# A nanobody against the toxin CcdB

CcdB is a bacterial toxin, here from Pseudomonadota, belonging to a family known for poisoning DNA gyrase. The site the nanobody occupies combines a largely hydrophobic strand surface with flanking loops that carry both nonpolar and polar side chains. All structures and outcomes described here are computed predictions, and none comes from an experiment.

Target sequence: MARLDVYANPDGAGLLVDVQADLLSHLNTRLVVPLLPQSIAPMPAKTLNPCFNVAGETVVMITQFMAAVPTAILRDPVTSLRPHRDEITAALDFLIQGF

Starting nanobody (VHH): EVQLVESGGGLVQPGRSLTLSCAASGFTFSNSIDGWYRQAPGKQRELVAAIYSLLTSYADSVKGRFTISRDNAKNSIYLQMNSLRPEDTALYYCARFLPADGRFIFVWGQGTQVTVSS

Computed backbone of the complex, before any changes:
């Protein structure tokens, strides 16, 4: 379990990306953001909803739906979005600070 | 659990109008992304319109002709379809995506058929 690891959503379509710092891995929850396949996602806002290729599929990060989840549901990461750290950080900064 | 039931589909002539309704049941409806999607034979399902709070978005092919709306008191989502064309023929689905109780729930309805033909 590490920041920017990606997991399957157990309750439906899409994936979950862990956006919580590794320093805070002792907490019982992680902040995650849902990733929806582009074929079913709403139209993305440019900076707020970046798109990534994950295992050959384009997904949209729905940053405004960031939520805490129990660590127990974050098992067997399917990939990592660490190569996209800067885009993800920009989306999170935009949500929280507006710039 | 969240359930979605679509209605209002049918056979109509080109240039006519239809209103699709989606009755939602379950928990929180005000903190959701709701949408209408369609799937024509041999094609992938595509987004037609989405609504989140007061924000709406539309596929380019339906802008100016279709309008999505939501009635929170009735827990219902609507799609007003004007100036219908044969290429709008498809199975139409509503869907709801929401965070709830530490989970992310994505739910589809069963679909309602819209056929635009003379």
């Amino acid at each position: 379990m590490a920041r920017l690891d990606v997991y399957a959503n157990p309750d439906g379509a899409g994936l979950l990306v862990d956006v919580q710092a590794d320093l805070l891995s002792h907490l019982n929850t992680r902040l995650v953001v849902p990733l929806l396949p582009q074929s079913i996602a709403p139209m993305p806002a440019k900076t707020l909803n970046p798109c990534f290729n994950v295992a050959g599929e384009t997904v949209v990060m729905i940053t405004q739906f960031m939520a805490a989840v129990p660590t127990a549901i974050l098992r067997d990461p399917v990939t990592s979005l660490r190569p996209h750290r800067d885009e993800i950080t920009a989306a999170l900064d935009f949500l929280i600070q507006g710039f | 659990e969240v359930q979605l039931v679509e209605s209002g589909g049918g056979l109509v002539q080109p240039g006519r109008s239809l209103t699709l309704s989606c009755a939602a049941s379950g928990f929180t409806f005000s903190n959701s992304i709701d949408g209408w999607y369609r799937q024509a034979p041999g094609k992938q399902r595509e987004l037609v319109a989405a609504i989140y709070s007061l924000l709406t978005s539309y596929a380019d092919s339906v802008k100016g002709r279709f309008t999505i709306s939501r009635d929170n008191a009735k827990n219902s989502i609507y799609l007003q379809m004007n100036s219908l064309r044969p290429e709008d023929t498809a199975l139409y689905y509503c869907a709801r995506f929401l965070p709830a109780d530490g989970r992310f729930i994505f739910v589809w309805g069963q679909g309602t058929q819209v056929t635009v033909s003379s």

Numbering is sequential along each chain and follows no antibody scheme. In the starting model, the binder's CDR3 lays Phe97, Phe104 and Phe106 across the strands, while its Arg103 reaches target Asp11. CDR1, CDR2 and the framework meet the target loops around Ile40, Pro42 and Phe65. Each step edits the best nanobody so far, called the parent, and is compared with it. Edits are carried forward only when they improve the ranking.

## The strand surface and its rim

Step 1, p.Ile33Trp + p.Gly102Ile, ranks far worse than the parent. In the parent, CDR1 Ile33 rests against target Pro42 and Phe65, and CDR3 Gly102 grazes the stretch around target Val69. The added bulk may crowd either spot, but the variant cannot be placed reliably on the target, so its contacts are unknown.

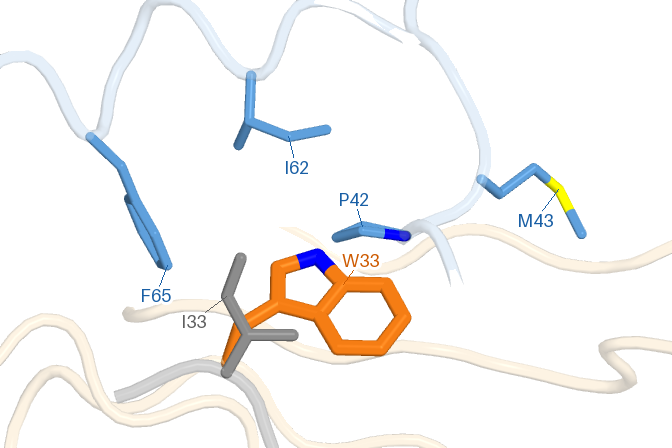
The p.Ile33Trp edit, with the old side chain gray, the new one orange, and target Pro42, Met43, Ile62 and Phe65 blue. Here and below, any dashes link polar atoms that lie close in one sampled model; the discussion ignores those that don't recur across predictions.

Step 2, p.Gly102Tyr + p.Phe106Asp, leaves predicted affinity about unchanged and is not kept. The new Tyr102 lies against target Pro10, Asp11, Val69 and Ile73 and hydrogen-bonds to Asp11, whereas Asp106 gives up the phenylalanine's contacts with target Ala13, Leu36 and Ile40. The pose shifts, bringing binder Ile33 and Ala50 onto target Pro44 but breaking, among other contacts, the backbone hydrogen bond between binder Phe104 and target Asn9. Gains and losses plausibly cancel.

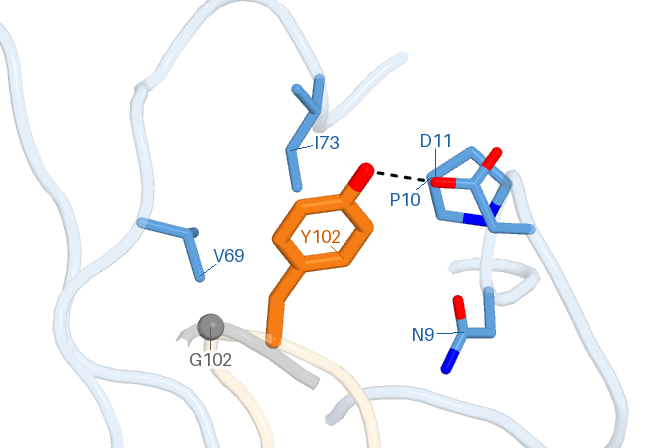
The p.Gly102Tyr edit near target Pro10, Asp11, Val69 and Ile73, with the old binder laid onto the new pose.

With p.Tyr58Phe + p.Phe104Leu in step 3, predicted affinity decreases. The parent's CDR2 Tyr58 only brushes target Met43, but its Phe104 sits among target Leu16, Val32, Pro34, Phe65 and Ala67. Leucine remains hydrophobic yet may cover this patch less fully than a flat ring, although no dependable pose confirms this.

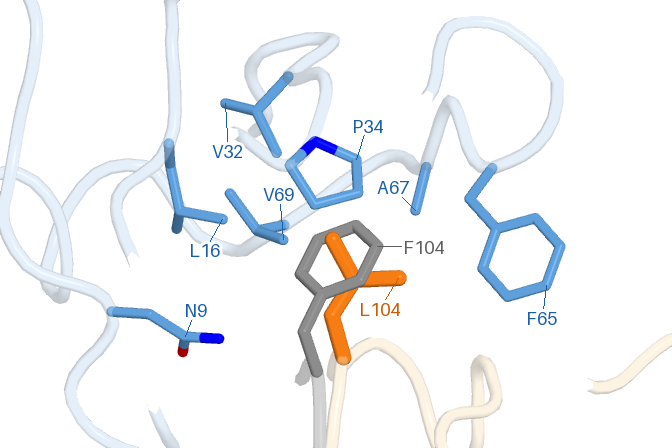
The p.Phe104Leu edit among target Leu16, Val32, Pro34, Phe65 and Ala67.

Step 4, p.Ser32Gly + p.Ala50Thr, ranks about level with the parent, which stays. CDR1 position 32 skims target Phe65 with either residue. In CDR2, Thr50 touches target Pro42 more lightly than alanine does, and binder Phe104 loses its packing against target Phe65. These small changes appear tolerable.

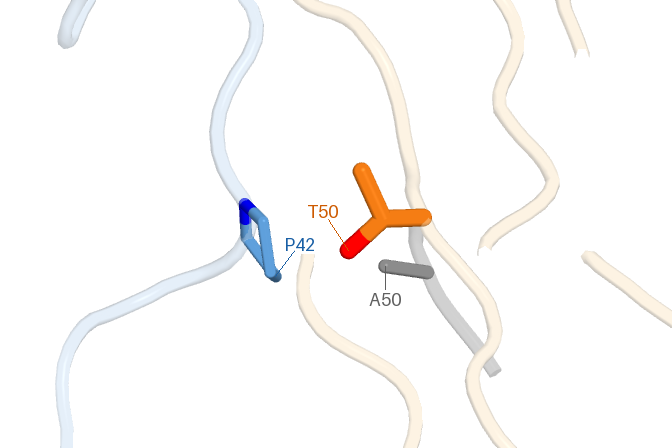
The p.Ala50Thr edit beside target Pro42.

Step 5 introduces p.Asn31Met + p.Phe104Arg, and predicted affinity decreases sharply. The parent's CDR1 Asn31 hardly reaches target Phe65, so the likelier cause is the exchange of the Phe104 ring for a charged group, which is costly to strip of water against a nonpolar surface. The variant's placement is uncertain.

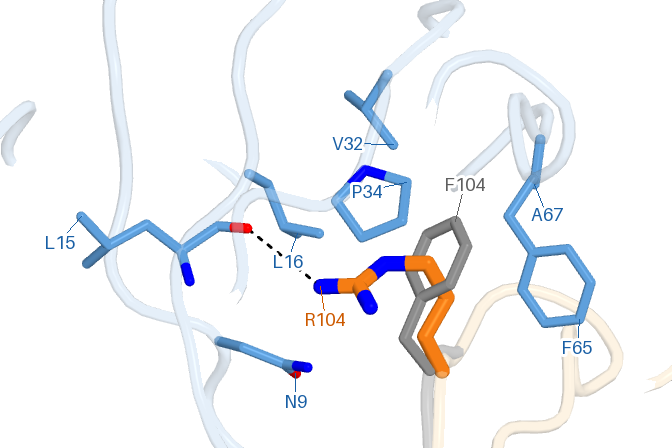
The p.Phe104Arg edit with target Leu16, Val32, Pro34 and Phe65.

Step 6, p.Tyr52Phe + p.Phe104Glu, ranks far worse. CDR2 position 52 keeps the ring that meets target Phe65 in the parent, while position 104 receives a carboxylate. No reliable pose emerges, but this step and the previous one suggest that the hydrophobic patch accepts neither sign of charge.

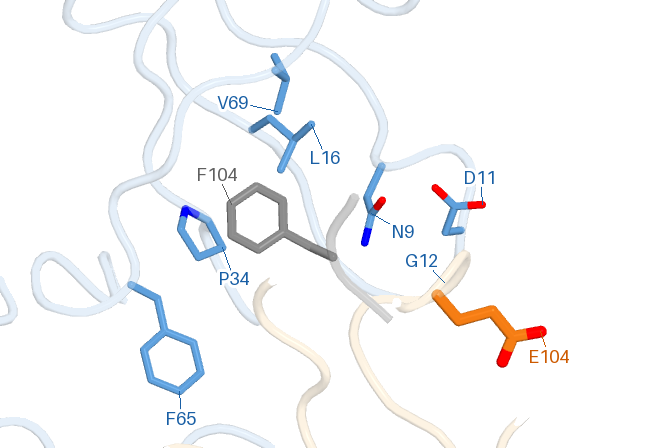
The p.Phe104Glu edit, laid onto the parent's pose, near target Asn9, Leu16, Pro34 and Phe65.

## The loops at target Asp11, Pro42 and Phe65

In step 7, p.Ile33Val + p.Arg103Lys decreases predicted affinity. Valine trims a methyl group from the side chain that meets target Pro42 and Phe65. Lysine keeps the positive charge but lacks the guanidinium group that forms the parent's salt bridge with target Asp11. Either conservative change could be responsible, and the modelled complex is too uncertain to separate them.

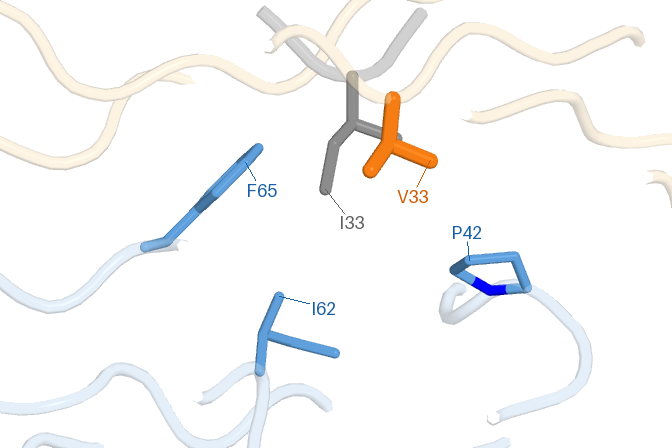
The p.Ile33Val edit beside target Pro42, Ile62 and Phe65.

Step 8, p.Gly102Tyr + p.Phe104His, ranks far below the parent. Tyr102 is tolerated in step 2, albeit with a different partner, so suspicion falls on His104. Its ring is aromatic but smaller and more polar than phenylalanine's, probably a poor match for target Leu16 and Pro34. The new contacts are unresolved.

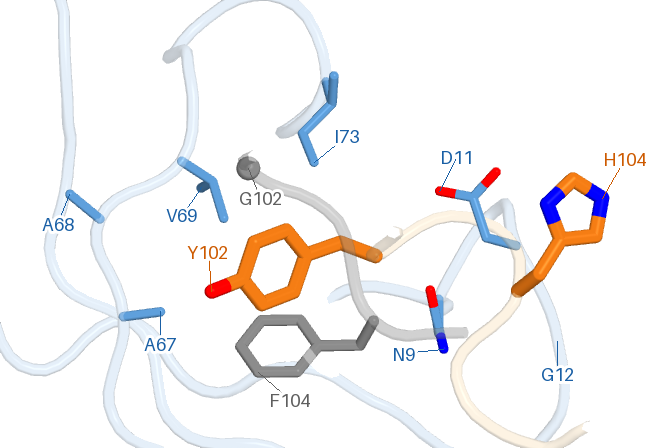
The p.Gly102Tyr + p.Phe104His edits, laid onto the parent's pose, near target Asn9, Asp11, Ala67 and Val69.

For p.Leu98Ile + p.Arg103Asn, step 9, the decrease in predicted affinity is large. The parent's CDR3 Leu98 makes only glancing contact with target Phe65, whereas Arg103 pairs with target Asp11. A short, neutral asparagine cannot supply that salt bridge, which may explain the loss, though the variant has no trustworthy pose.

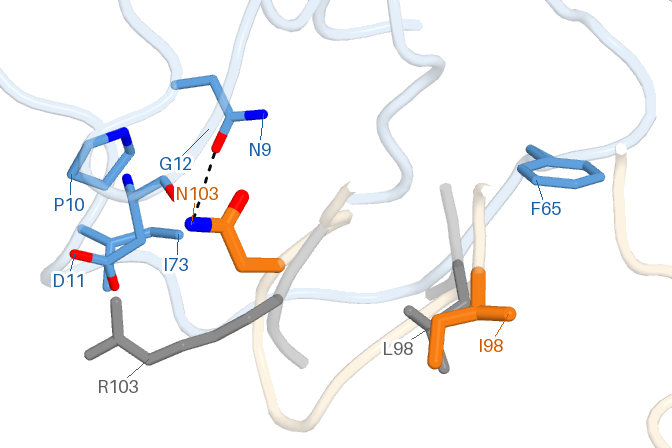
The p.Leu98Ile + p.Arg103Asn edits with target Asn9, Asp11 and Phe65.

Step 10, p.Phe97Met + p.Leu98Trp, ranks worse. The parent's Phe97 spans target Pro34, Leu36 and Phe65. Flexible methionine may fit them less well, or the bulky tryptophan next door may disturb CDR3; without a settled pose, both remain possible.

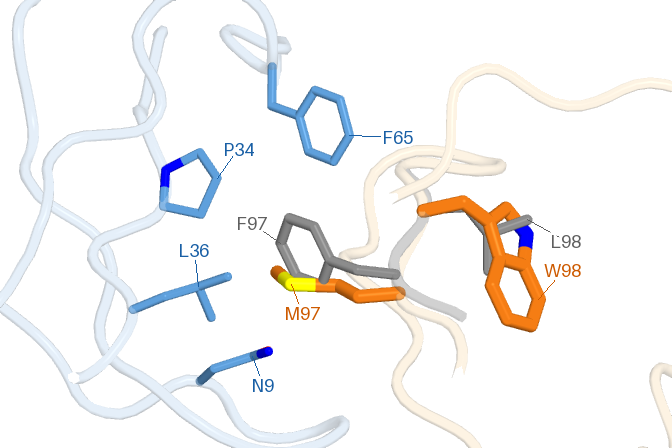
The p.Phe97Met + p.Leu98Trp edits near target Pro34, Leu36 and Phe65.

Step 11 brings p.Ile33Ala + p.Phe106Ile and a steep decrease in predicted affinity. Both edits shrink hydrophobic side chains, one facing target Pro42 and Phe65, the other target Ala13, Leu36 and Ile40. Step 2 loses Phe106 without net cost, so Ala33 or the lack of a compensating contact may matter here. The variant is not placed with confidence.

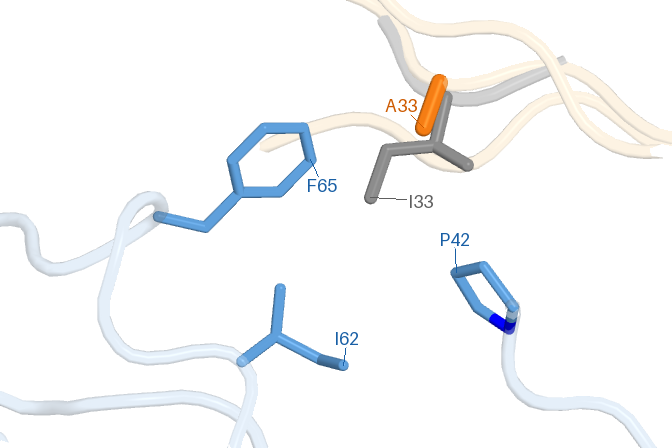
The p.Ile33Ala edit, laid onto the parent's pose, beside target Pro42, Ile62 and Phe65.

In step 12, p.Ile33Leu + p.Phe104His ranks far worse. Leucine moves the branch point of the side chain facing target Pro42, and histidine again replaces the ring on the hydrophobic patch. The new geometry is unclear, but the resemblance to step 8 implicates His104 without clearing Leu33.

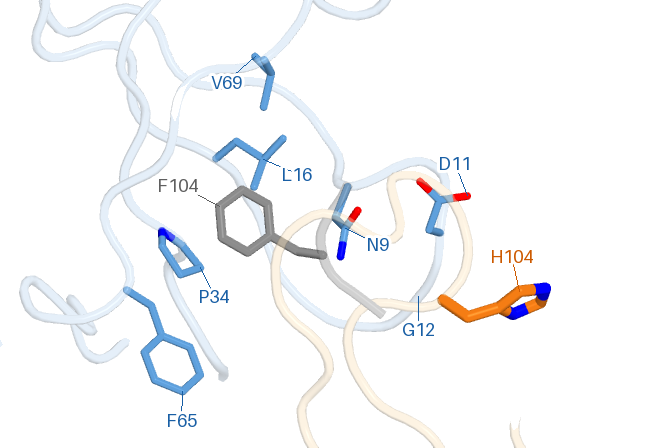
The p.Phe104His edit, laid onto the parent's pose, near target Asn9, Leu16, Pro34 and Phe65.

With p.Ile33Val + p.Arg103Ile in step 13, predicted affinity decreases greatly. This variant differs from that of step 7 only at position 103, where isoleucine fares worse than lysine. Neither has a reliable pose, but the comparison suggests that a positive charge near target Asp11 helps.

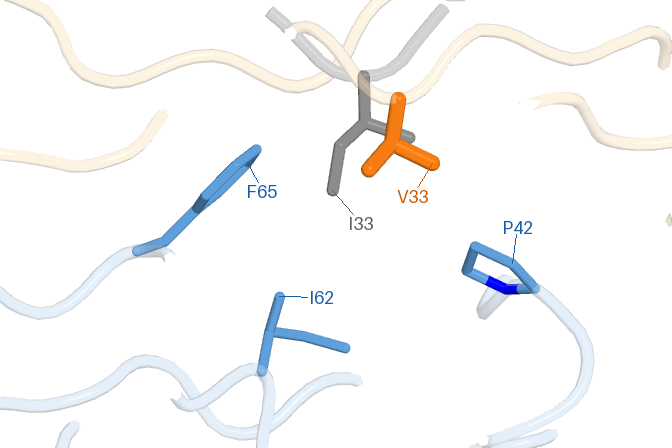
The p.Ile33Val edit with target Pro42, Ile62 and Phe65.

Step 14, p.Ser32Met + p.Ile33Asp, ranks far worse. The parent's Ser32 is marginal to the interface, while Ile33 covers nonpolar target Pro42 and Phe65, which offer a carboxylate no good partner. That mismatch is a plausible cause, although the variant's contacts cannot be read.

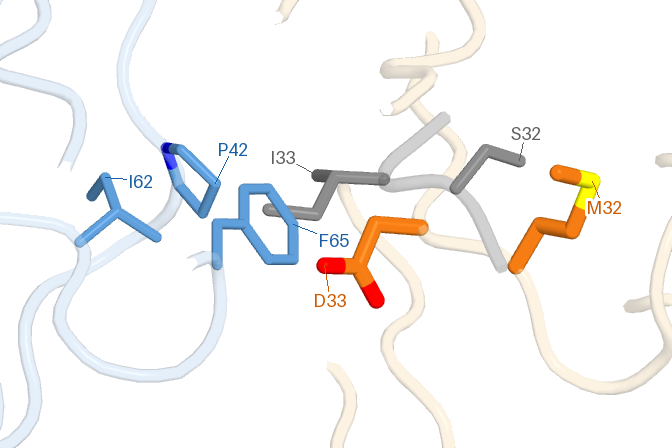
The p.Ser32Met + p.Ile33Asp edits near target Pro42, Ile62 and Phe65.

Step 15 makes p.Phe97Val + p.Arg103Tyr, and predicted affinity decreases sharply. Valine probably falls short of the surface that Phe97 covers on target Pro34, Leu36 and Phe65, and tyrosine removes the charge facing target Asp11. With the pose in doubt, the loss cannot be divided between them.

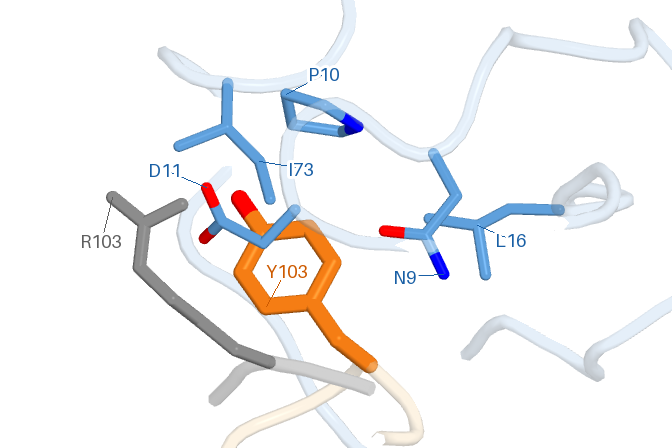
The p.Arg103Tyr edit beside target Asn9, Pro10 and Asp11.

## The binder's CDR2 and CDR3 loops

Step 16, p.Leu55Asp + p.Asp101Gly, ranks better and becomes the parent. Neither CDR2 position 55 nor CDR3 position 101 touches the target consistently, before or after, so contacts do not explain the gain. Glycine might let CDR3 bend more comfortably, but neither edit is tested alone.

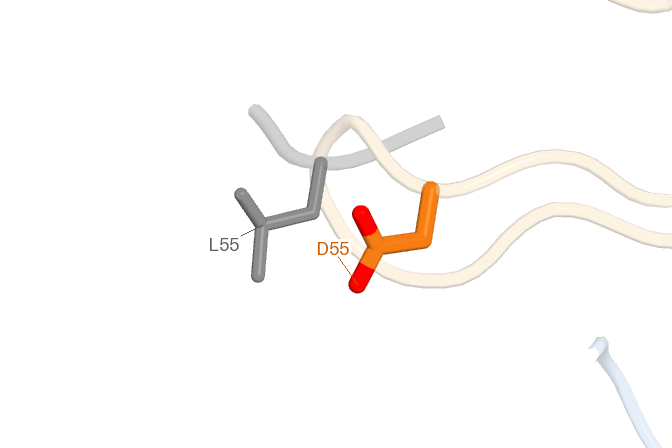
The p.Leu55Asp edit, with no target residue near enough to be drawn.

Step 17, p.Gly102Val + p.Arg103Trp, ranks far worse than this new parent. Tryptophan forfeits the salt bridge to target Asp11, and branched valine may restrict the loop where glycine skirts target Val69. No firm pose results, but the outcome matches the other uncharged replacements of Arg103.

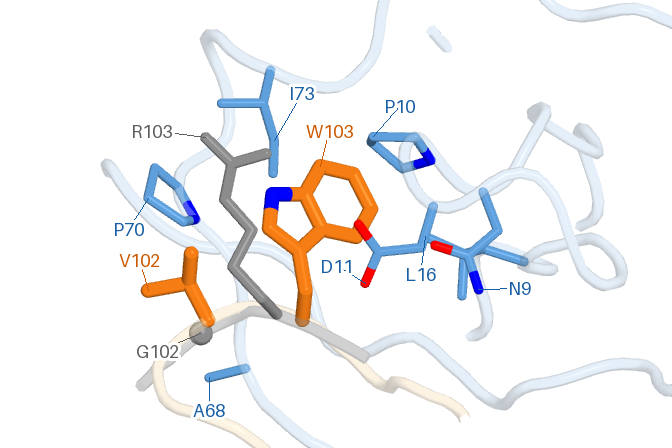
The p.Gly102Val + p.Arg103Trp edits near target Asp11, Ala68, Pro70 and Ile73.

In step 18, p.Tyr52Ile + p.Phe104Asn brings a large decrease in predicted affinity. The parent's Tyr52 now lies against target Pro42, Gln64 and Phe65, and its Phe104 still fills the hydrophobic patch. Losing both rings probably removes much of that packing, though the variant's position is undetermined.

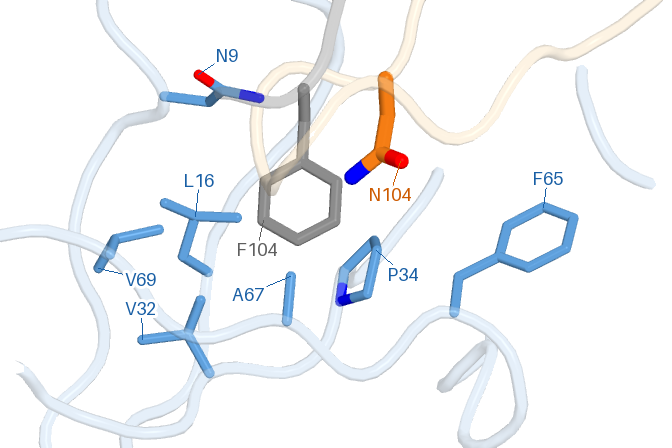
The p.Phe104Asn edit among target Leu16, Val32, Pro34, Phe65 and Ala67.

With p.Phe97Tyr + p.Pro99Trp in step 19, predicted affinity increases greatly, and both edits are kept. Tyr97 preserves the ring's contacts with target Pro34, Leu36 and Phe65. Trp99 trades the proline's contact with target Phe65 for target Ala67 and Val69, small nonpolar side chains that a broad indole can cover. Elsewhere, binder Ile33 and Tyr52 gain target Met43, binder Asp55 reaches target Pro42, and binder Phe104 loses target Val32. Wider hydrophobic coverage may explain the gain, but the credit belongs to the pair.

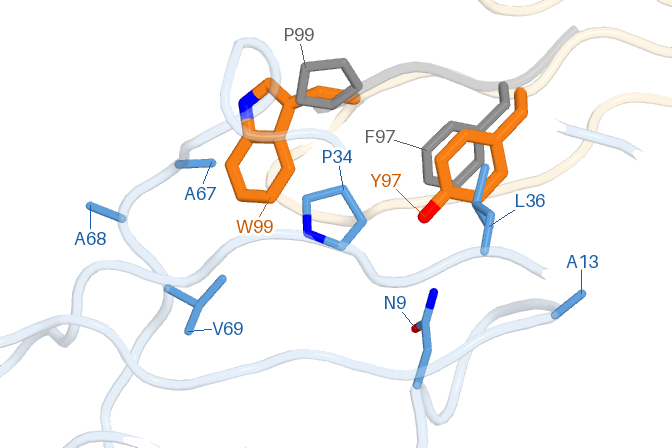
The p.Phe97Tyr + p.Pro99Trp edits with target Pro34, Leu36, Ala67 and Val69.

## The interface as a whole

The best design is that of step 19, carrying p.Leu55Asp + p.Phe97Tyr + p.Pro99Trp + p.Asp101Gly. It ranks far better than the starting nanobody, and its interface is predicted with confidence.

Final nanobody: EVQLVESGGGLVQPGRSLTLSCAASGFTFSNSIDGWYRQAPGKQRELVAAIYSLDTSYADSVKGRFTISRDNAKNSIYLQMNSLRPEDTALYYCARYLWAGGRFIFVWGQGTQVTVSS

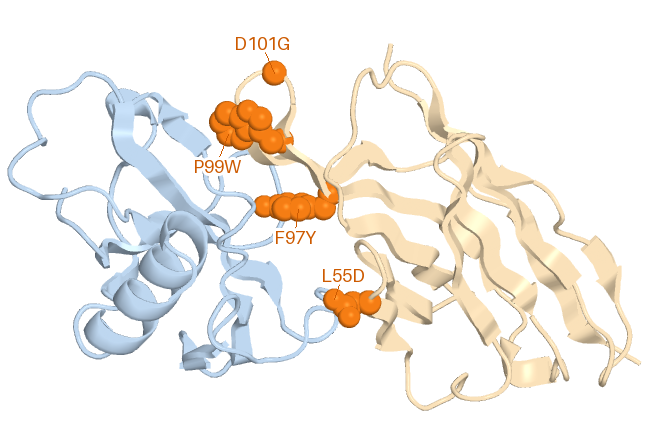
The whole final complex, with the target pale blue, the binder pale orange and the side chains that differ from the start as orange spheres.

The predictions favor an aromatic CDR3 spread across the strands of CcdB. Binder Phe104 covers target Leu16, Pro34, Phe65 and Ala67 while its backbone hydrogen-bonds to target Asn9, and binder Tyr97 and Trp99 together extend the coverage from target Leu36 to Val69. Around this core, they favor a positive residue, preferably arginine, at binder position 103 beside target Asp11, although the final model shows packing there without a clear salt bridge. Binder Ile33 and Tyr52 supply nonpolar surface for target Met43 and Phe65, and binder Tyr37, Leu47 and Phe106 do the same for target Ile40.

Because every step pairs two edits, preferences at single positions remain inferences. Binder positions 32 and 50 appear to tolerate small changes, and Phe106 may be replaceable when other contacts compensate. The predictions disfavor polar, charged or smaller residues at binder position 104, uncharged ones at 103, loss of the ring at 97, and changes to the size, shape or polarity of Ile33.